Editing a minibinder against NrdH-redoxin

The target is NrdH-redoxin from a Chloroflexota bacterium, and the binder is a minibinder of 94 residues.

Target sequence: MNNSDIKFYTATWCGYCQSLKAFMDRNEINYSSFDIDENPDKIDDLYKYQNGGRTIPMLVYSDDDHQVNPKPNDVLKKIQSLN

Starting binder sequence, the first current lead: QIIYFPLDRIPFDDDDDEITARDFMRELLGFLLYRLRRRGSPLAARITRAALAAVFGERYPDPDEARLDREEAYEAARAVARRLGLDARFEIPR

Predicted complex (target, then binder):
């Protein structure tokens, strides 16, 4: 499974987002970032996956599954499940 | 110019819909600094000192153990804005 398909919804001011990014970088997890302040249209993706919620950080995986503010172990378990 | 604080983007815990005072303070301060620095506001320097002094240290002596629901977080954010002179220009969408 190609980890470059992970979409990371973030904002510069978001402390939870900074922590998740640091974890993914340390573990060499590849992702494409979408800063929602720089890309306001991407807020529609938050609404779509969260059924009305707009919480960050959010990850979207290659199988279209999503996680909102996941713990490190949940990210690793999901990536392993896609291999 | 009105600052809209996006409370609905901050992750509260799924189990009880609460957040620690320390985590909420971190998110609020990060947002205010981001917003004010992008606009070149001189208030950015005061926000760091004001946030440490004003709302969370006195109100929440143990900020890692104090937990806020959404209404308490709303009121804490408004209290910080008021102390910084932003009350008329600071809104939190519901």
């Amino acid at each position: 499974m190609n980890n470059s398909d992970i979409k990371f919804y973030t904002a510069t001011w978001c402390g939870y987002c900074q922590s998740l990014k640091a974890f993914m970088d340390r573990n060499e997890i590849n992702y494409s970032s979408f800063d929602i302040d720089e890309n306001p249209d991407k807020i529609d993706d938050l609404y779509k996956y969260q059924n009305g919620g707009r919480t960050i950080p959010m990850l979207v995986y290659s199988d279209d599954d999503h996680q909102v503010n996941p713990k490190p172990n949940d990210v690793l378990k999901k990536i392993q499940s896609l291999n | 110019q009105i600052i809209y604080f996006p409370l609905d983007r901050i992750p509260f815990d799924d189990d009880d819909d609460e957040i620690t005072a320390r985590d909420f303070m971190r998110e609020l301060l990060g947002f205010l600094l981001y917003r004010l620095r992008r606009r070149g506001s001189p208030l950015a320097a005061r926000i760091t000192r004001a946030a440490l002094a004003a709302v969370f240290g006195e109100r929440y002596p143990d900020p890692d153990e104090a937990r806020l629901d959404r209404e308490e977080a709303y009121e804490a954010a408004r209290a910080v804005a008021r102390r910084l002179g932003l009350d008329a220009r600071f809104e939190i969408p519901r």

Every structure and every effect described here is computed; none has been checked at the bench.

1. With Phe31→Leu and Tyr34→Phe, this candidate is predicted to grip the target far worse, so the starting design remains the current lead. Both positions lie on the binder's first helix. In the lead, Phe31 packs against the target's Trp13, while Tyr34 covers the target's Thr12, Trp13 and Asp37. The candidate has no reliably modelled placement, so its new contacts can't be read. One possible reason is that Leu31 lacks the aromatic ring that Phe31 sets against Trp13. The two edits come together, so their shares of the loss stay unknown.

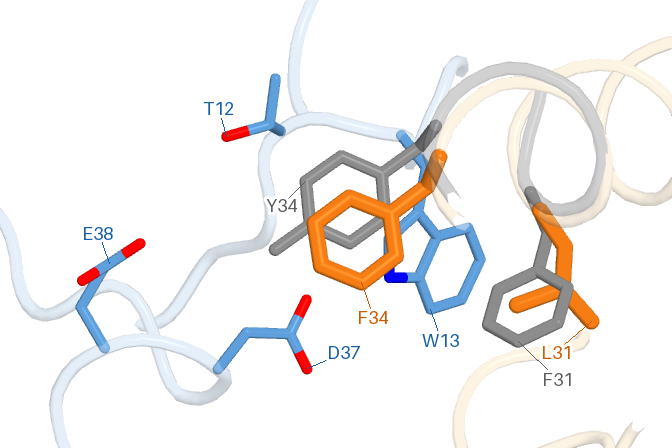
Close-up of Phe31→Leu and Tyr34→Phe on the earlier design's pose, with old side chains in gray, new ones in orange, and the target's Thr12, Trp13, Asp37 and Glu38 in blue. Here and below, any dashes link polar atoms that lie close in one sampled model; a bond that most other predictions lack is treated as absent in the text.

2. The Pro11→Asn and Ile19→Val change seems, by prediction, to hurt badly, and the current lead stays as it is. Both residues sit in binder loops. Pro11 rests against the target's Tyr16, Thr55 and Asn69, and Ile19 also lies against Tyr16. The model gives no dependable arrangement for the candidate, so what replaces these contacts is unknown. Asn is more polar than Pro, which may suit this packing surface less well. Ile→Val is the milder edit, trimming a little bulk, but nothing here separates the two.

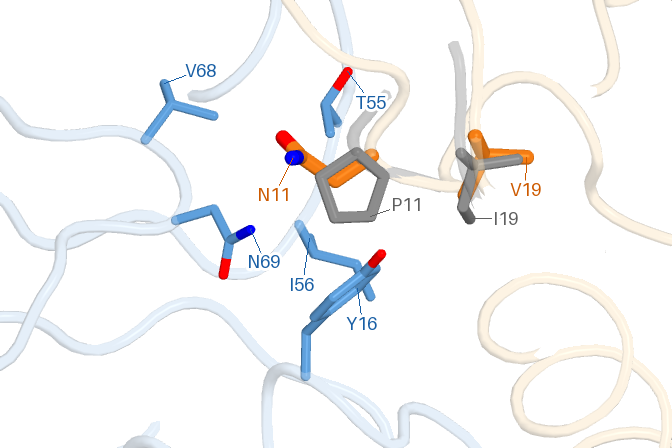
Close-up of Pro11→Asn and Ile19→Val beside the target's Tyr16, Thr55, Ile56, Val68 and Asn69.

3. Arg9→Tyr with Arg89→Glu leaves the predicted hold of the binder on the target, versus the current lead, about as it was, and the lead is kept. Arg9 is a loop residue that packs on the target's Trp13, Ile36 and Arg54, and its backbone hydrogen-bonds with the backbone of Ile56. Tyr9 keeps all of these contacts, which may be why so little changes. Position 89, in another loop, has no steady contact with the target as either Arg or Glu. Elsewhere, the binder's Asp8 now packs on the target's Arg54, with no clear predicted benefit.

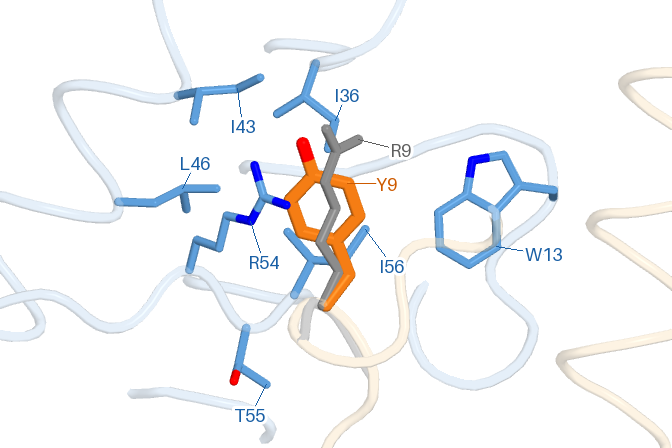
Close-up of Arg9→Tyr with the target's Trp13, Ile36, Ile43, Leu46, Arg54, Thr55 and Ile56.

4. Scored the Glu27→Asp, Gly30→Glu candidate; predicted verdict: strongly detrimental, and the current lead is unchanged. Both edits are on the first helix. Glu27 packs on the target's Gly15 and Tyr16, and its side chain hydrogen-bonds to the backbone of both. Gly30 only grazes Trp13. Asp keeps the negative charge of Glu but is shorter, so it may not reach the same backbone. The Glu placed at position 30 also adds bulk and charge near Trp13. With no trustworthy pose for the candidate, the contacts can't say which edit matters more.

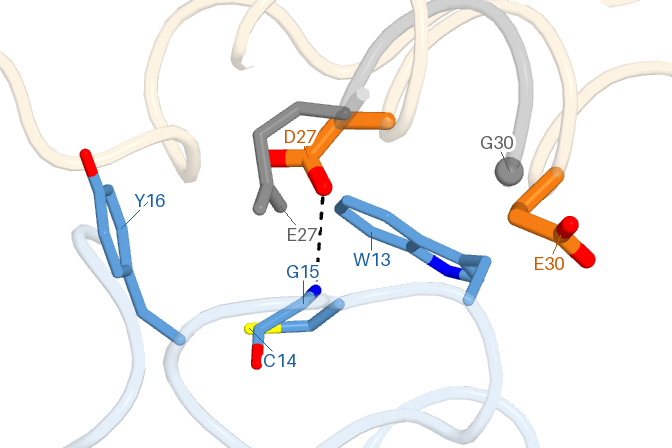
Close-up of Glu27→Asp and Gly30→Glu near the target's Trp13, Cys14, Gly15 and Tyr16.

5. Carrying Glu27→Ala and Tyr34→Val, the candidate is, by prediction, probably a much weaker binder than the current lead, which stays in place. Glu27 supplies the side-chain hydrogen bonds to the backbone of the target's Gly15 and Tyr16. One helical stretch further on, Tyr34 packs on Thr12, Trp13 and Asp37. Ala can't make Glu's side-chain hydrogen bonds, and Val has no aromatic ring, so both losses may contribute. The modelled placement is too uncertain to show what remains of either contact.

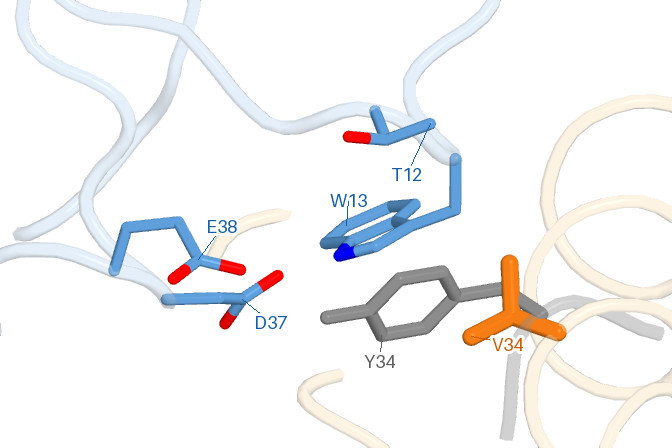
Close-up of Glu27→Ala and Tyr34→Val, centered on position 34 and drawn on the earlier design's pose, with the target's Thr12, Trp13, Asp37 and Glu38.

6. With Arg9→Gln and Tyr34→Trp, this candidate is predicted to grip the target better, and it becomes the current lead. In the loop, Gln9 gives up Arg9's packing on the target's Trp13 and Ile36, but still packs on Arg54 and keeps the backbone hydrogen bond with Ile56. On the helix, Trp34 touches the same three residues as Tyr34 did: Thr12, Trp13 and Asp37. The binder's Asp8 also comes to pack on Arg54. Trp offers a larger aromatic surface than Tyr, which may help, but the paired edits leave the credit undivided.

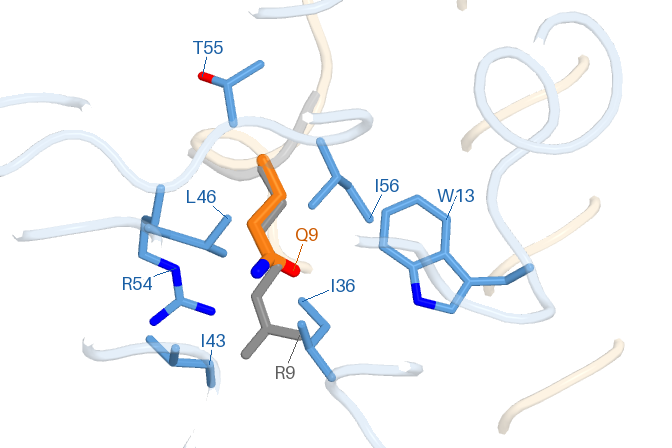
Close-up of Arg9→Gln with the target's Trp13, Ile36, Ile43, Leu46, Arg54, Thr55 and Ile56.

7. The Gly30→Asn and Pro93→Gln change seems, by prediction, to help, and the candidate is carried forward as the current lead. Gly30, on the first helix, has only a marginal contact with the target's Trp13. Asn30 packs on that residue, and its side chain hydrogen-bonds to Trp13's backbone. Pro93, on the binder's second strand, has no steady contact, whereas Gln93 hydrogen-bonds to the target's Arg54. Against these gains, Asp8 loses a backbone hydrogen bond to Thr55. Two new polar side chains that can hydrogen-bond may explain the gain, though their separate effects are not isolated.

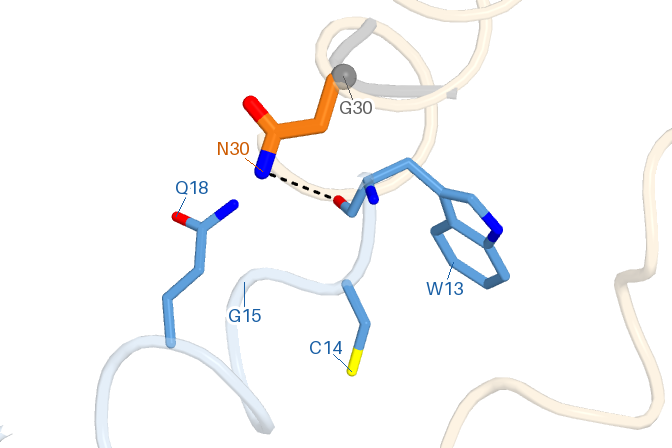
Close-up of Gly30→Asn beside the target's Trp13, Cys14, Gly15 and Gln18.

8. Glu27→Ala with Phe31→Tyr leaves the predicted hold of the binder on the target, versus the current lead, much looser, so the lead with Gln9, Asn30, Trp34 and Gln93 is kept. Glu27 again stands to lose its side-chain hydrogen bonds to the backbone of the target's Gly15 and Tyr16, and Ala has no means of replacing them. That is the likelier inference for the drop. Tyr31 retains an aromatic ring but adds a polar hydroxyl where Phe31 packs on Trp13. No firm pose is modelled, so the effect of that second edit is unclear.

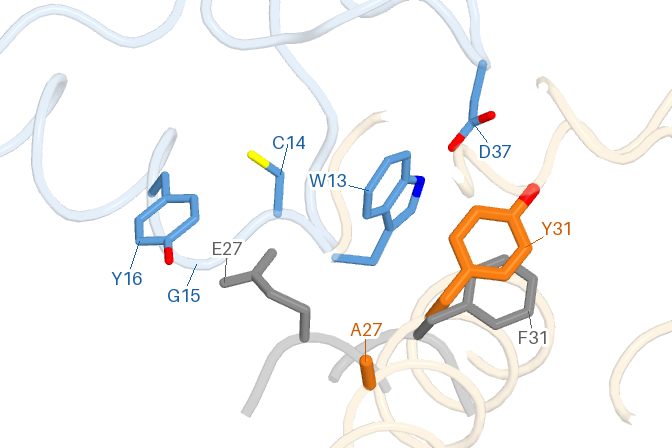
Close-up of Glu27→Ala and Phe31→Tyr with the target's Trp13, Cys14, Gly15, Tyr16 and Asp37.

9. Scored the Asp23→Tyr, Asn30→Phe candidate; predicted verdict: strongly detrimental, with the current lead retained. Asp23 lies near the start of the first helix, where it packs on the target's Tyr16 and hydrogen-bonds to it. Asn30 packs on Trp13 and hydrogen-bonds to its backbone. The side chain of Phe can't form that hydrogen bond, so a polar contact is probably lost at position 30. Tyr23 replaces a small acidic residue with a large aromatic one. The model doesn't settle on a placement that would show how either newcomer sits.

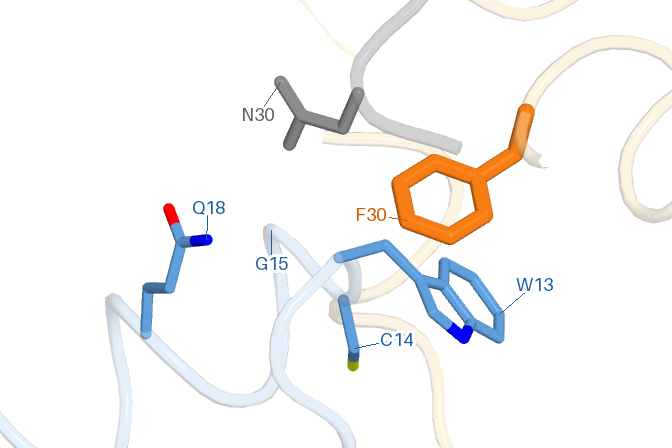
Close-up of Asn30→Phe on the earlier design's pose, with the target's Trp13, Cys14, Gly15 and Gln18.

10. Carrying Arg26→Gln and Phe31→Lys, the candidate is, by prediction, probably a much weaker binder than the current lead, which goes forward unaltered. Arg26, on the first helix, makes only slight contact with the target's Gly15 and Tyr16. Phe31, on the same helix, packs on Trp13. Lys swaps an aromatic ring for a flexible charged chain, a plausible reason for weaker packing against Trp13. Arg26 looks like the smaller contributor from its contacts, but the pairing doesn't prove it, and the candidate's own contacts can't be read with confidence.

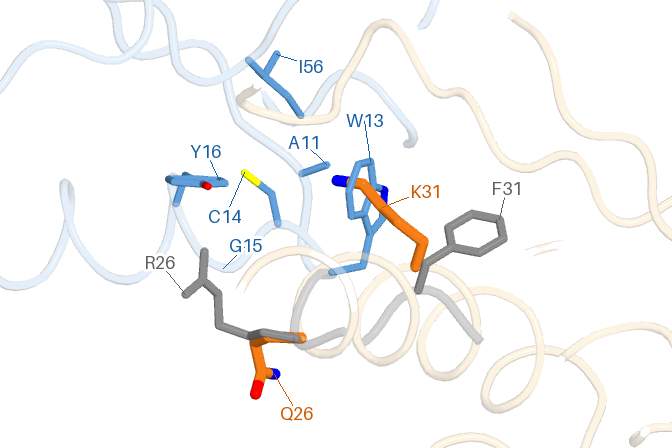
Close-up of Arg26→Gln and Phe31→Lys on the earlier design's pose, with the target's Ala11, Trp13, Cys14, Gly15, Tyr16 and Ile56.

11. With Asp8→Leu and Pro11→Lys, this candidate is predicted to grip the target far worse, and the current lead stands. Both edits fall in the same binder loop. In the lead, Asp8 packs on the target's Arg54 and forms a salt bridge with it, while Pro11 lies against Tyr16, Thr55 and Asn69. Leu has no charge with which to pair with Arg54, so that salt bridge can't survive. Lys11 brings a long, charged chain to a spot held by compact Pro. The uncertain pose hides how much each edit costs.

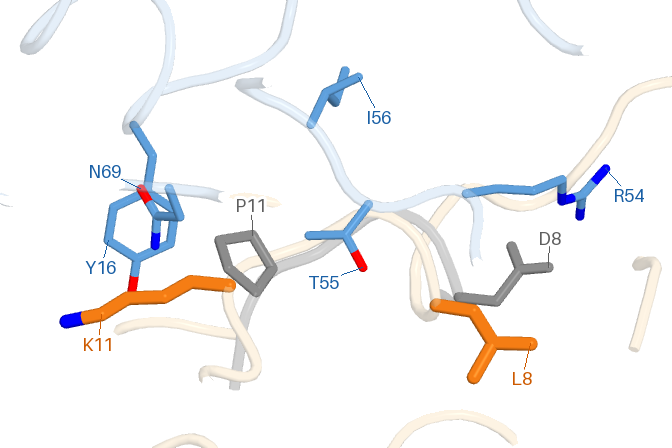
Close-up of Asp8→Leu and Pro11→Lys with the target's Tyr16, Arg54, Thr55, Ile56 and Asn69.

12. The Gln9→Arg and Trp34→Val change seems, by prediction, to hurt badly, and the current lead is kept. Here the contacts are readable. Arg9 packs on more of the target than Gln9 does, touching Trp13, Ile36, Arg54 and Ile56, and the backbone hydrogen bond with Ile56 persists. Val34, however, reaches only Trp13, losing Thr12 and Asp37. The hydrogen bonds from Asn30 to Trp13's backbone and from Gln93 to Arg54 also vanish. Val's small, non-aromatic side chain is a likely part of the problem; added packing at position 9 doesn't make up for it.

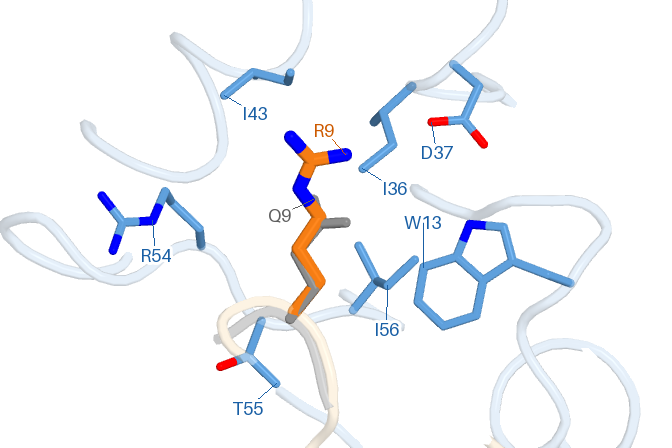
Close-up of Gln9→Arg with the target's Trp13, Ile36, Asp37, Ile43, Arg54, Thr55 and Ile56.

13. Glu27→Lys with Phe31→Met leaves the predicted hold of the binder on the target, versus the current lead, much looser, and the lead is unchanged. The binder is modelled in a different pose. Lys27 packs on the target's Thr12 and Trp13 instead of Gly15 and Tyr16, and the hydrogen bonds Glu27 made to the backbone there are gone. Met31 still packs on Trp13, though without an aromatic ring. Reversing the charge at position 27 may help displace the binder, but the companion edit prevents a firm assignment.

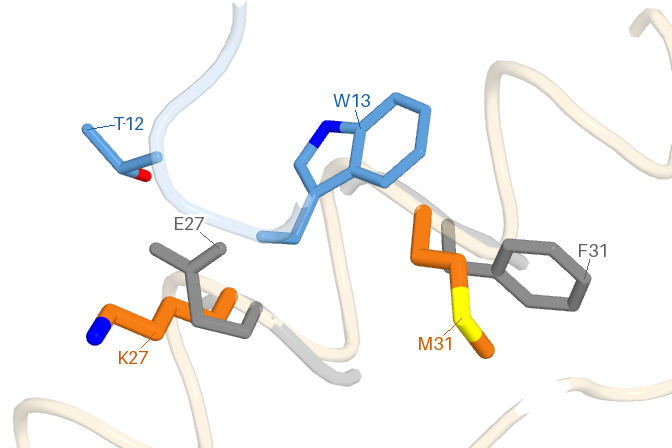
Close-up of Glu27→Lys and Phe31→Met, with the old binder laid onto the new pose and the target's Thr12 and Trp13 shown.

14. Scored the Glu27→Leu, Gln93→Glu candidate; predicted verdict: strongly detrimental, and the current lead remains. Leu27 has only faint contact with the target's Trp13 and Gly15, and its nonpolar side chain can't replace Glu27's hydrogen bonds to the backbone of Gly15 and Tyr16. That is a probable source of the loss. Glu93 has no steady contact, so Gln93's hydrogen bond to Arg54 disappears as well. The damage extends further: Ile10 no longer packs on Trp13, Ile19 leaves Tyr16, and Asn30 loses its hydrogen bond to Trp13's backbone.

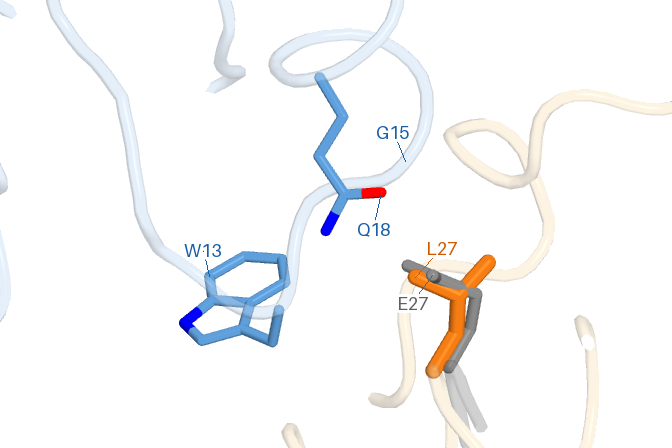
Close-up of Glu27→Leu, with the old binder laid onto the new pose and the target's Trp13, Gly15 and Gln18 shown.

15. Carrying Asp23→Tyr and Asn30→Ile, the candidate is, by prediction, probably a much weaker binder than the current lead, which is not replaced. Asp23 contributes packing and a hydrogen bond at the target's Tyr16, and Asn30 does the same at Trp13, bonding there to the backbone. Ile is nonpolar and its side chain can't hydrogen-bond, so the contact at position 30 probably suffers. Since Asp23 is changed as well, the blame can't be assigned to one site, and no confident arrangement is available to settle it.

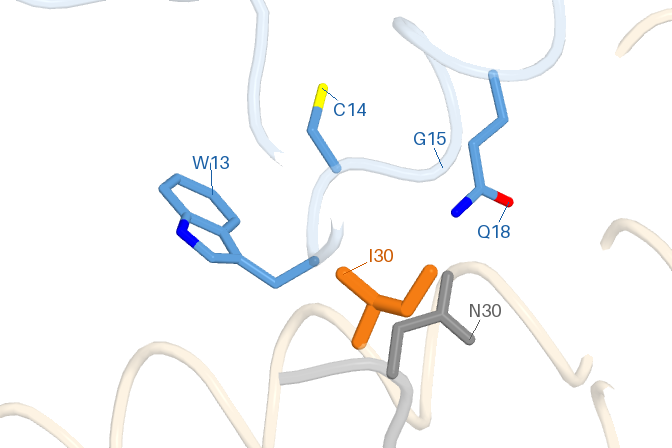
Close-up of Asn30→Ile with the target's Trp13, Cys14, Gly15 and Gln18.

16. With Asp8→Phe and Phe31→Trp, this candidate is predicted to grip the target worse, so the current lead is kept. Phe8 still packs on the target's Arg54, and its backbone gains a hydrogen bond to Thr55, but an uncharged side chain can't keep Asp8's salt bridge with Arg54. That lost charge pairing may account for part of the decline. Trp31 packs on Trp13, as Phe31 did. Nearby, Gln9 shifts its packing from Arg54 to Trp13, and Gln93 loses its hydrogen bond to Arg54.

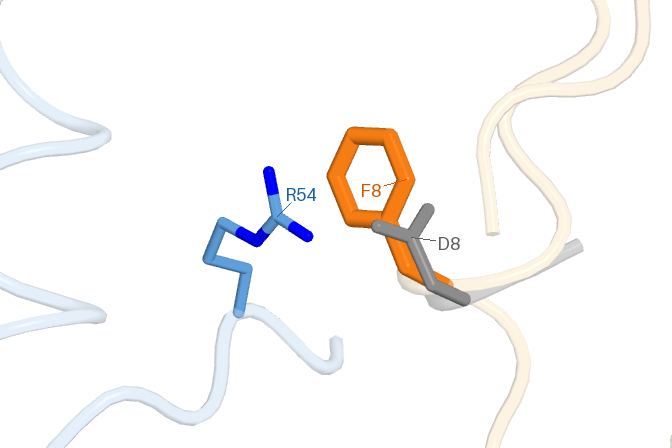
Close-up of Asp8→Phe beside the target's Arg54.

17. The Gln9→Arg and Trp34→Ile change seems, by prediction, to hurt badly, and the current lead is not displaced. Arg9 packs on the target's Trp13, Ile36 and Arg54, forms a salt bridge with Asp37 and keeps the backbone hydrogen bond with Ile56. The binder's Arg35 also forms a salt bridge with Asp37, and Arg38 hydrogen-bonds to Thr12. Yet Ile34 no longer touches Asp37, and Gln93 loses its hydrogen bond to Arg54. Replacing a large aromatic residue with smaller Ile may matter, but the contacts alone don't explain so large a predicted drop.

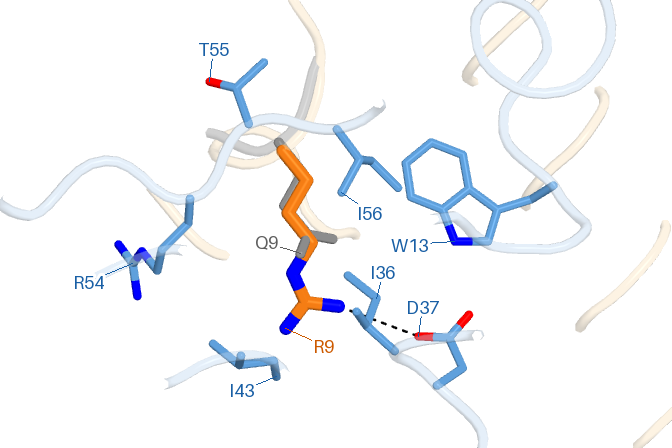
Close-up of Gln9→Arg with the target's Trp13, Ile36, Asp37, Ile43, Arg54, Thr55 and Ile56.

The overall best is the candidate from trial 7, which combines Arg9→Gln, Gly30→Asn, Tyr34→Trp and Pro93→Gln. It is predicted to bind far better than the starting design.

Final binder sequence: QIIYFPLDQIPFDDDDDEITARDFMRELLNFLLWRLRRRGSPLAARITRAALAAVFGERYPDPDEARLDREEAYEAARAVARRLGLDARFEIQR

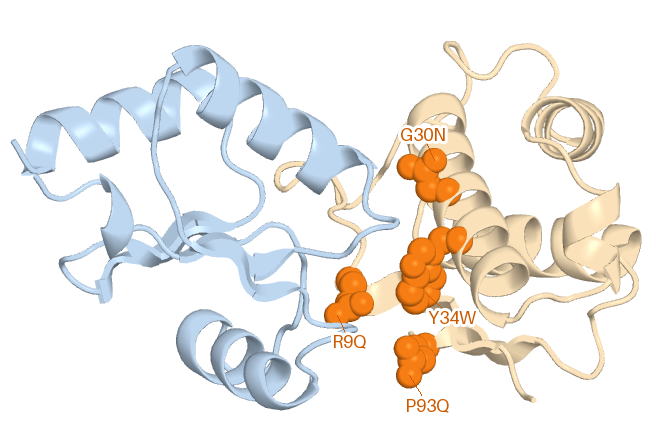
The whole final complex, with the target in pale blue, the binder in pale orange, and the side chains that differ from the start as orange spheres.

What this target wants from a binder, as far as the predictions go, is a first helix that meets Trp13, Gly15 and Tyr16 with well-matched side chains. Position 27 favors Glu, whose side chain hydrogen-bonds to the backbone of Gly15 and Tyr16. Asp, Ala, Lys and Leu all accompany large predicted losses, though always alongside another edit. Position 31 favors Phe against Trp13. Leu, Tyr, Lys, Met and Trp all appear in weaker candidates, so an aromatic ring alone doesn't seem to be enough. Position 34 favors a large aromatic residue, with Trp in the best design; Val and Ile are best avoided, and Phe also appears in a losing pair. Position 30 favors Asn, which can hydrogen-bond to Trp13's backbone, over Glu, Phe or Ile. Asp23 looks worth keeping for Tyr16, but its only replacement, Tyr, was always tried with a change at position 30.

Around Arg54, the predictions favor Asp at position 8 for its salt bridge and Gln at position 93 for its hydrogen bond. Position 9 is more forgiving: Tyr performs about as well as Arg, and Gln belongs to the best design, while the backbone hydrogen bond with Ile56 survives every edit there. Pro11 and Ile19 are sensible to retain as compact, nonpolar contacts, since Asn or Lys at position 11 accompanies a large loss, though Val at position 19 is untested on its own. Pro6 and Ile10 also pack on Trp13, but neither is edited, so their importance is only suggested.

The broader lesson is to count more than contacts. Arg at position 9 gains packing and even a salt bridge, yet those candidates are still predicted to be much weaker when Trp34 is lost. The predictions favor keeping the helix's matched polar and aromatic contacts before seeking extra ones at the edge.